Scientist: The target is a DUF2019 domain-containing protein from Aurantimonadaceae.

Target sequence: MSSLSLKHLDSATVEELLEDYIRVSLRQHDFSLDGDFHAFNATVPRQIALEAELKRRDGDQRRALLRLFDHPKMQVQLNAARATRSAAPEASRRKLQEIAESRYYPMAADAGMSLHAWDQGIWKPD

Starting minibinder: MDEILKLMLEYLIEELRKSKGEDKEEIIKELGNGVKRFAYSDGIPNADELGEAVEEILEEVRKGEKYETKEEVIDILEDFLYKN

Colleague: All structures and outcomes here are predicted rather than measured, so real binding may differ.

Scientist: What is your verdict on L7E, in the binder's first helix: a help, a hindrance, or neither?

Colleague: A large predicted hindrance. L7 rests against target M113 and H116, and with glutamate no reliable pose emerges. Burying a charge there is probably costly. The starting design remains the parent, on which each mutation is made.

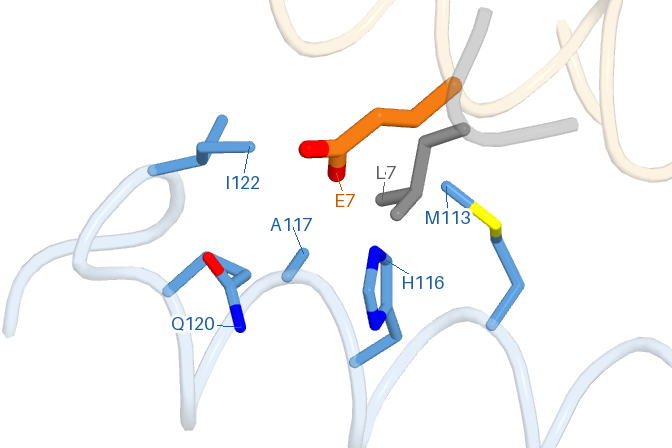
L7E, with the old side chain gray, the new one orange, and target residues including M113 and H116 blue. In every panel, a dashed line is a polar contact in that particular model; the discussion ignores those that don't recur across predictions.

Scientist: How does E15R, further along that helix, change affinity?

Colleague: It is expected to lower it sharply. E15 hydrogen-bonds to target Y105, whereas the variant cannot be placed with confidence. Arginine reverses the charge and cannot accept that bond, which may be why.

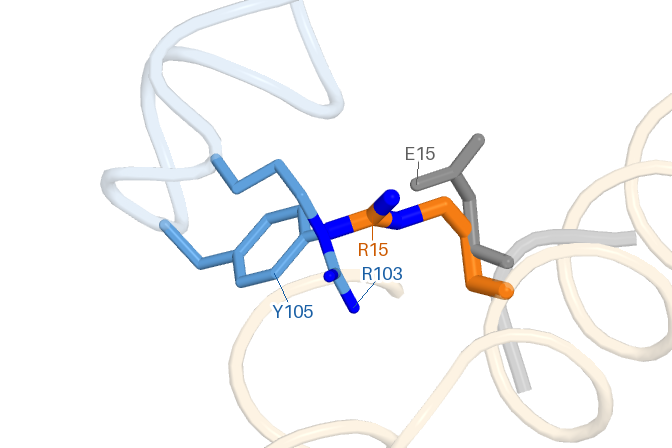
E15R laid onto the parent's pose, beside target R103 and Y105.

Scientist: Tag K36Y, in the second helix: better, worse or tie.

Colleague: Far worse, as modelled. K36 lies against target F37, but tyrosine leaves the binding arrangement uncertain. A rigid ring may not fit where a flexible chain does.

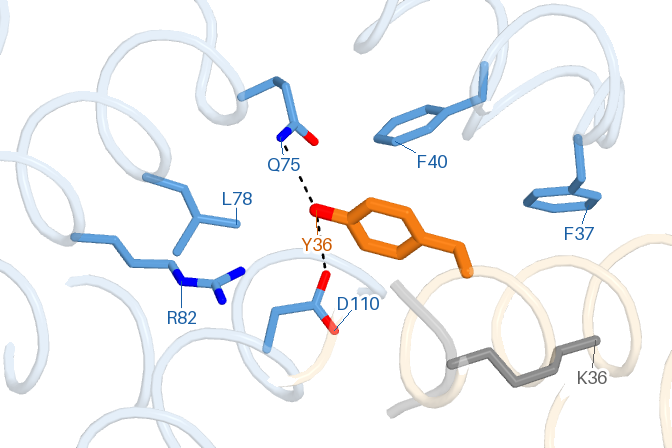
K36Y, with target residues including F37 and F40.

Scientist: Before I order M8F, in the first helix, does it hurt binding?

Colleague: No, it is predicted to be neutral. Both side chains touch target M113, so either hydrophobic shape seems acceptable, despite some shifted contacts elsewhere. Ties are not carried forward.

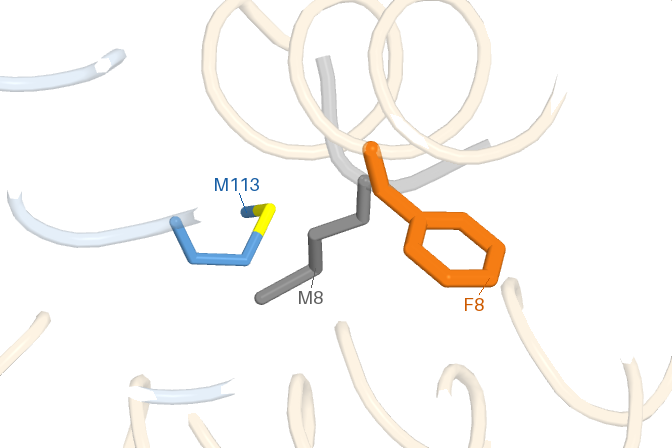
M8F beside target M113.

Scientist: Can E3M, near the start of that helix, be regarded as beneficial?

Colleague: No, its computed effect is negligible. Methionine leans on target I122 as glutamate does, suggesting that this contact depends little on charge.

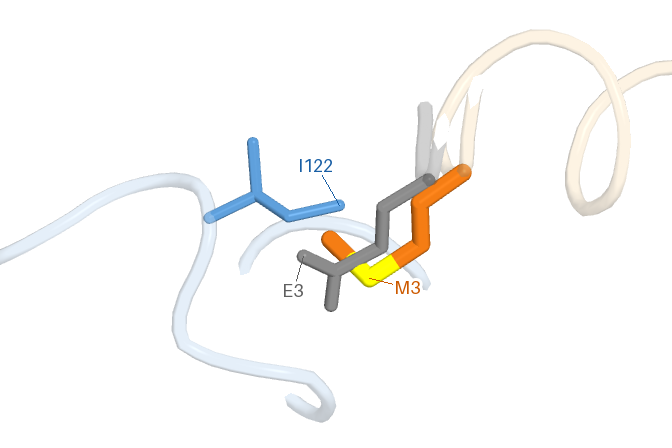
E3M beside target I122.

Scientist: Does F38L, in the second helix, weaken or strengthen the grip?

Colleague: It weakens the predicted grip greatly. F38 fits against target D110, M113, S114 and A117. Leucine keeps D110 and M113 and meets target R82, but gives up S114 and A117. Binder L7 also loses M113, so the ring may help seat both helices.

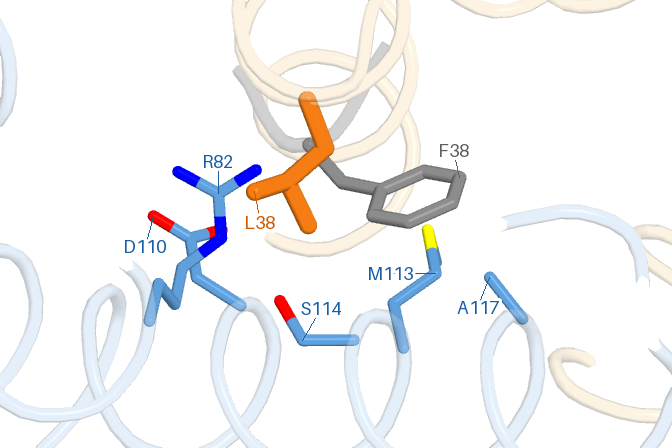
F38L among target R82, D110, M113, S114 and A117.

Scientist: Is L31Q, also in the second helix, a help, a hindrance, or neither?

Colleague: A hindrance, by prediction. Glutamine still touches target Y105, but a polar amide is probably a poorer partner for that ring than leucine. Binder F38 also loses contact with target D110.

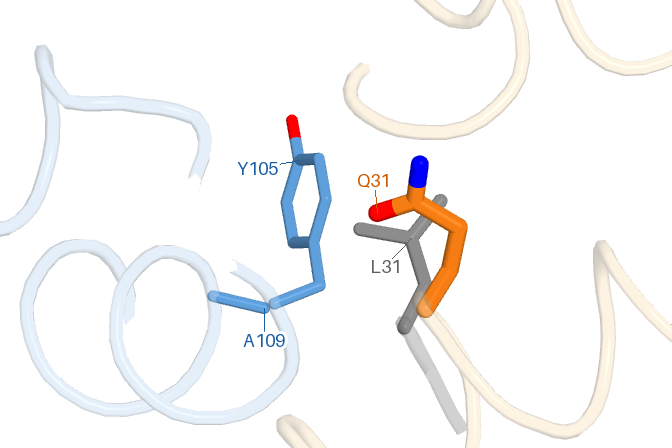
L31Q near target Y105 and A109.

Scientist: How does F38R change affinity?

Colleague: It is predicted to fall steeply. Of the ring's target partners, arginine keeps only M113, and it brings positive charge close to target R82. Repulsion probably compounds the lost packing, while binder L7 and V35 come away from M113.

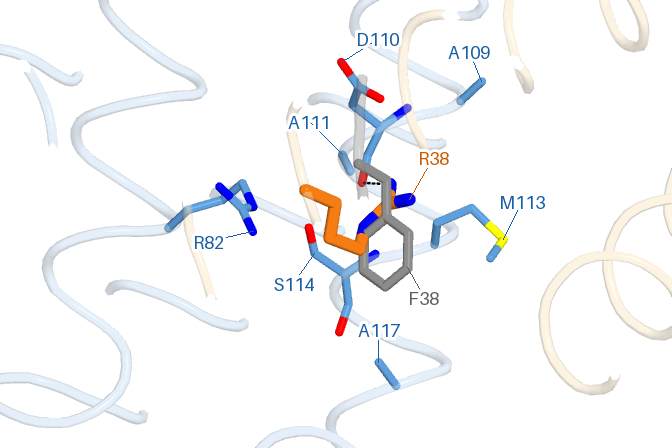
F38R, with target residues including R82, D110 and M113.

Scientist: Better, worse or tie for Y11R, in the first helix?

Colleague: Much worse in the prediction. Y11 covers target A109, G112, M113 and H116 and hydrogen-bonds to the backbone of A108. Arginine yields no trustworthy pose, perhaps because the surface over those small residues suits a flat, uncharged ring.

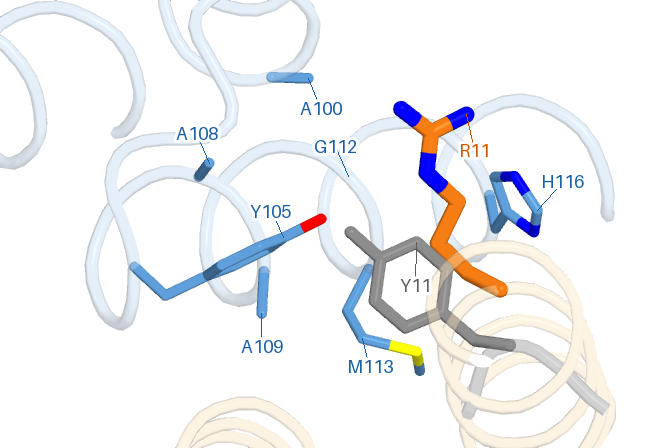
Y11R laid onto the parent's pose, near target A108, A109, G112, M113 and H116.

Scientist: Before F38M goes on the order sheet, does it hurt binding?

Colleague: Yes, predicted binding suffers badly. The binder has no convincing placement, so new contacts cannot be read. Together with leucine and arginine, this suggests that the site needs phenylalanine's shape as well as its hydrophobicity.

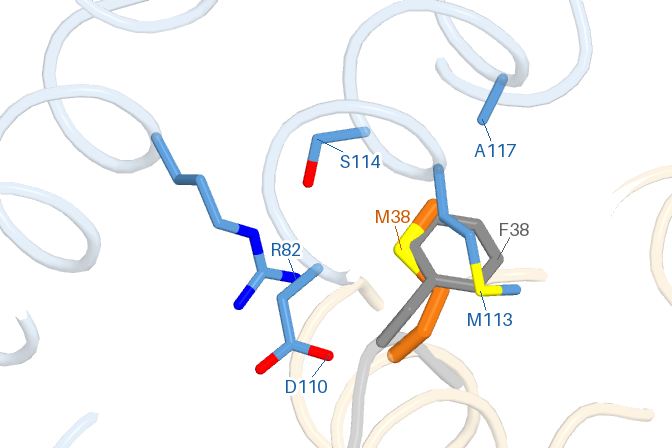
F38M among target R82, D110, M113, S114 and A117.

Scientist: Is K18S, late in the first helix, beneficial?

Colleague: No, it is modelled as inconsequential. Lysine only grazes target R103, while serine hydrogen-bonds to it. Such a bond may gain little over bonding to water. The starting design is still the parent.

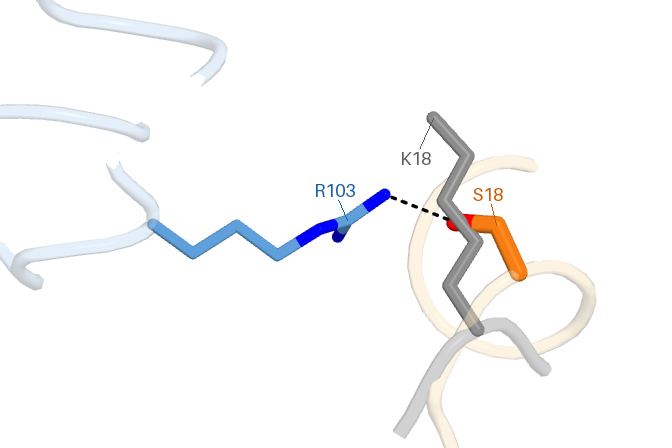
K18S beside target R103.

Scientist: Does D42E, at the end of the second helix, weaken or strengthen the grip?

Colleague: It strengthens the modelled grip, and this variant becomes the parent. Both acids form salt bridges with target R82 and R85, and binder L7 now also meets target A117. Glutamate's extra reach may let the charges pair more comfortably.

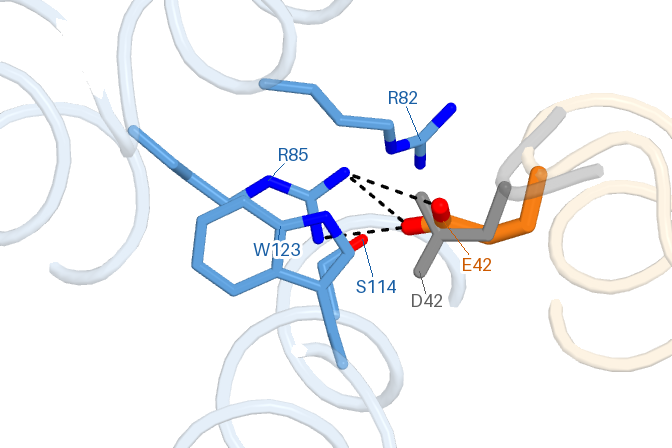
D42E near target R82, R85, S114 and W123.

Scientist: Your verdict on D79E, in the fourth helix: help, hindrance, or neither?

Colleague: Neither, as computed. The position makes no lasting contact with the target with either acid, so the parent keeps D79.

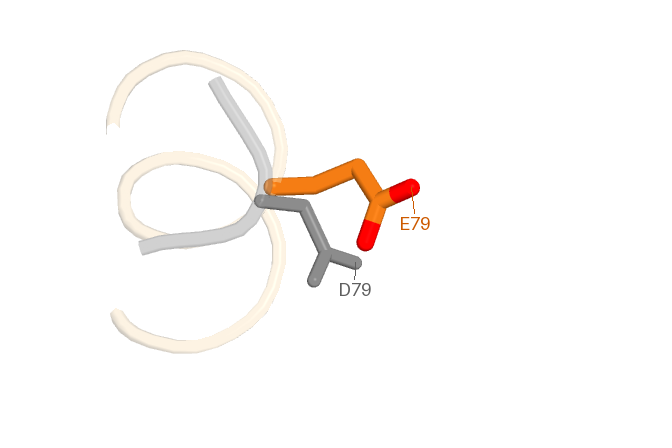
D79E, with no target residue close enough to draw.

Scientist: How does V35A, in the second helix, change affinity?

Colleague: It is expected to lower it. Alanine still touches target M113, but offers less hydrophobic surface than valine. Binder F38 also loses target A117, and a hydrogen bond gained from binder Y11 to the target's A108 backbone apparently does not compensate.

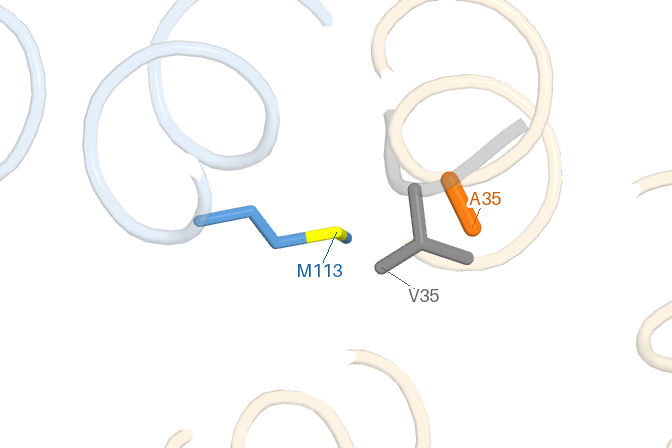
V35A beside target M113.

Scientist: Tag N33V, in the same helix: better, worse or tie.

Colleague: A predicted tie, so N33 stays. Valine keeps the contact with target F37 and adds P106, while binder E42 loses its bridge to target R82. These changes may offset each other, or simply matter little.

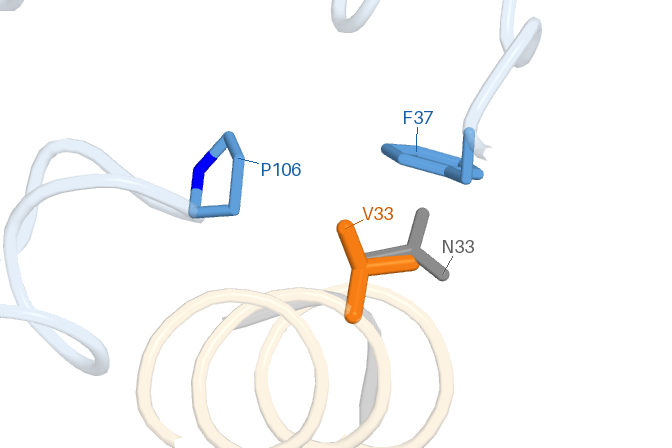
N33V near target F37 and P106.

Scientist: Before I order K36H, does it hurt binding?

Colleague: Yes, binding is expected to suffer. Histidine loses lysine's contact with target F37 and only brushes N41. Binder R37 also leaves F37, and binder E42 parts from target R82. As with tyrosine, a ring seems a poor substitute for the long, flexible chain.

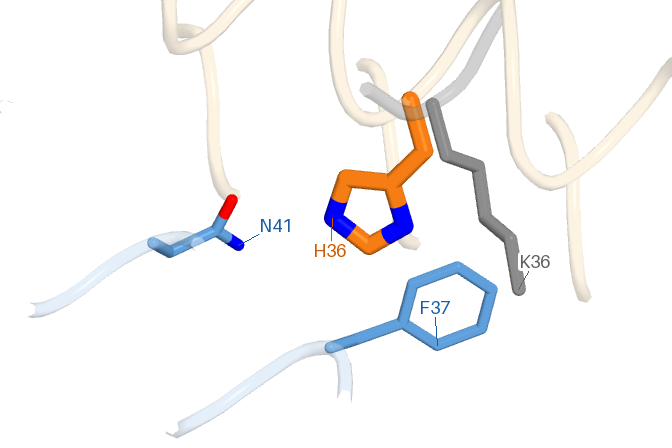
K36H near target F37 and N41.

Scientist: Can G43Q, in the loop after the second helix, be regarded as beneficial?

Colleague: Yes, it is predicted to be, and it joins D42E in the parent. Glycine scarcely reaches target I48, whereas glutamine supplies a side chain that settles against target V44. That packing plausibly explains the gain, which comes even though binder E42 loses its bridge to target R82.

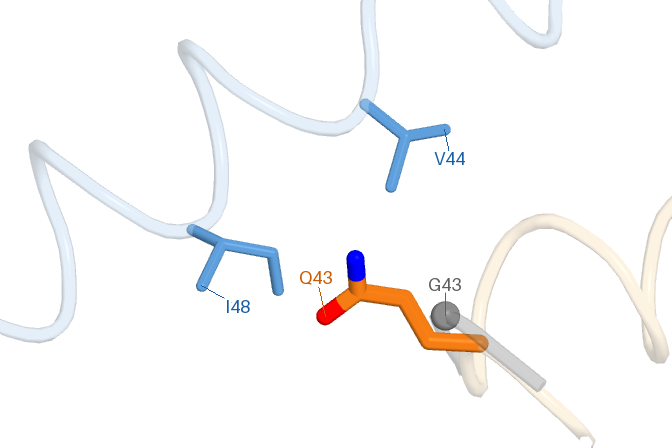
G43Q near target V44 and I48.

Scientist: Does the next step, E42Q, weaken or strengthen the grip?

Colleague: It weakens the computed grip greatly. In this parent, E42 forms a salt bridge with target R85 and a hydrogen bond with S114. Glutamine only skims those residues and their neighbours R82 and W123. Since it is nearly the same size, the missing negative charge is the likely cause.

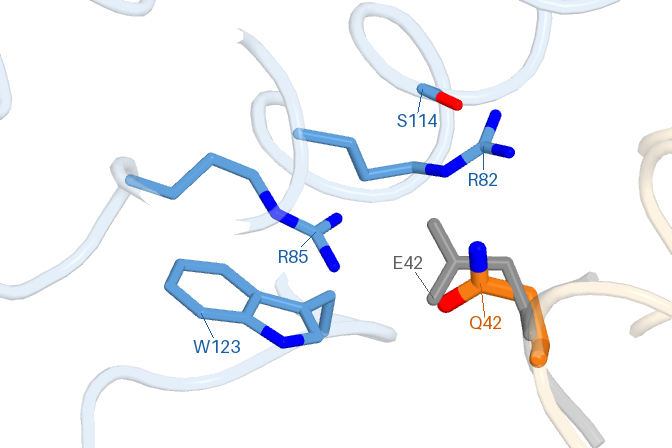
E42Q near target R82, R85, S114 and W123.

Scientist: Which design comes out best overall?

Colleague: The one carrying D42E and G43Q. It is predicted to be far better than the start, with a confidently modelled interface.

Final sequence: MDEILKLMLEYLIEELRKSKGEDKEEIIKELGNGVKRFAYSEQIPNADELGEAVEEILEEVRKGEKYETKEEVIDILEDFLYKN

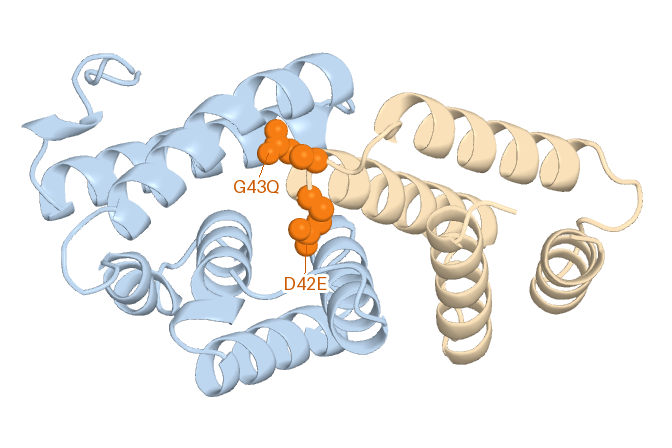
The whole final complex, with the target pale blue, the binder pale orange, and the side chains changed by D42E and G43Q as orange spheres.

Scientist: What does this target want from a binder?

Colleague: The predictions favor two helices that cover the surface around target M113, using aromatic rings at binder Y11 and F38 and hydrophobic side chains at L7 and V35. Beside target Y105, they favor a hydrogen-bond acceptor at binder position 15 and a nonpolar residue at 31. They also favor flexible lysine at 36 against target F37, glutamate at 42 reaching target R85, and glutamine at 43 against target V44. Binder R37 pairs with target D110 and hydrogen-bonds to S32 and Q75, though no step tests its importance.

They argue against putting charge at binder positions 7, 11 or 38, replacing F38 even with leucine or methionine, shrinking V35, placing rings at 36, reversing the charge at 15 or removing it at 42. Positions 3, 8, 18, 33 and 79 tolerate the mutations tried, and an added contact alone, as at 18 or 33, need not improve predicted binding.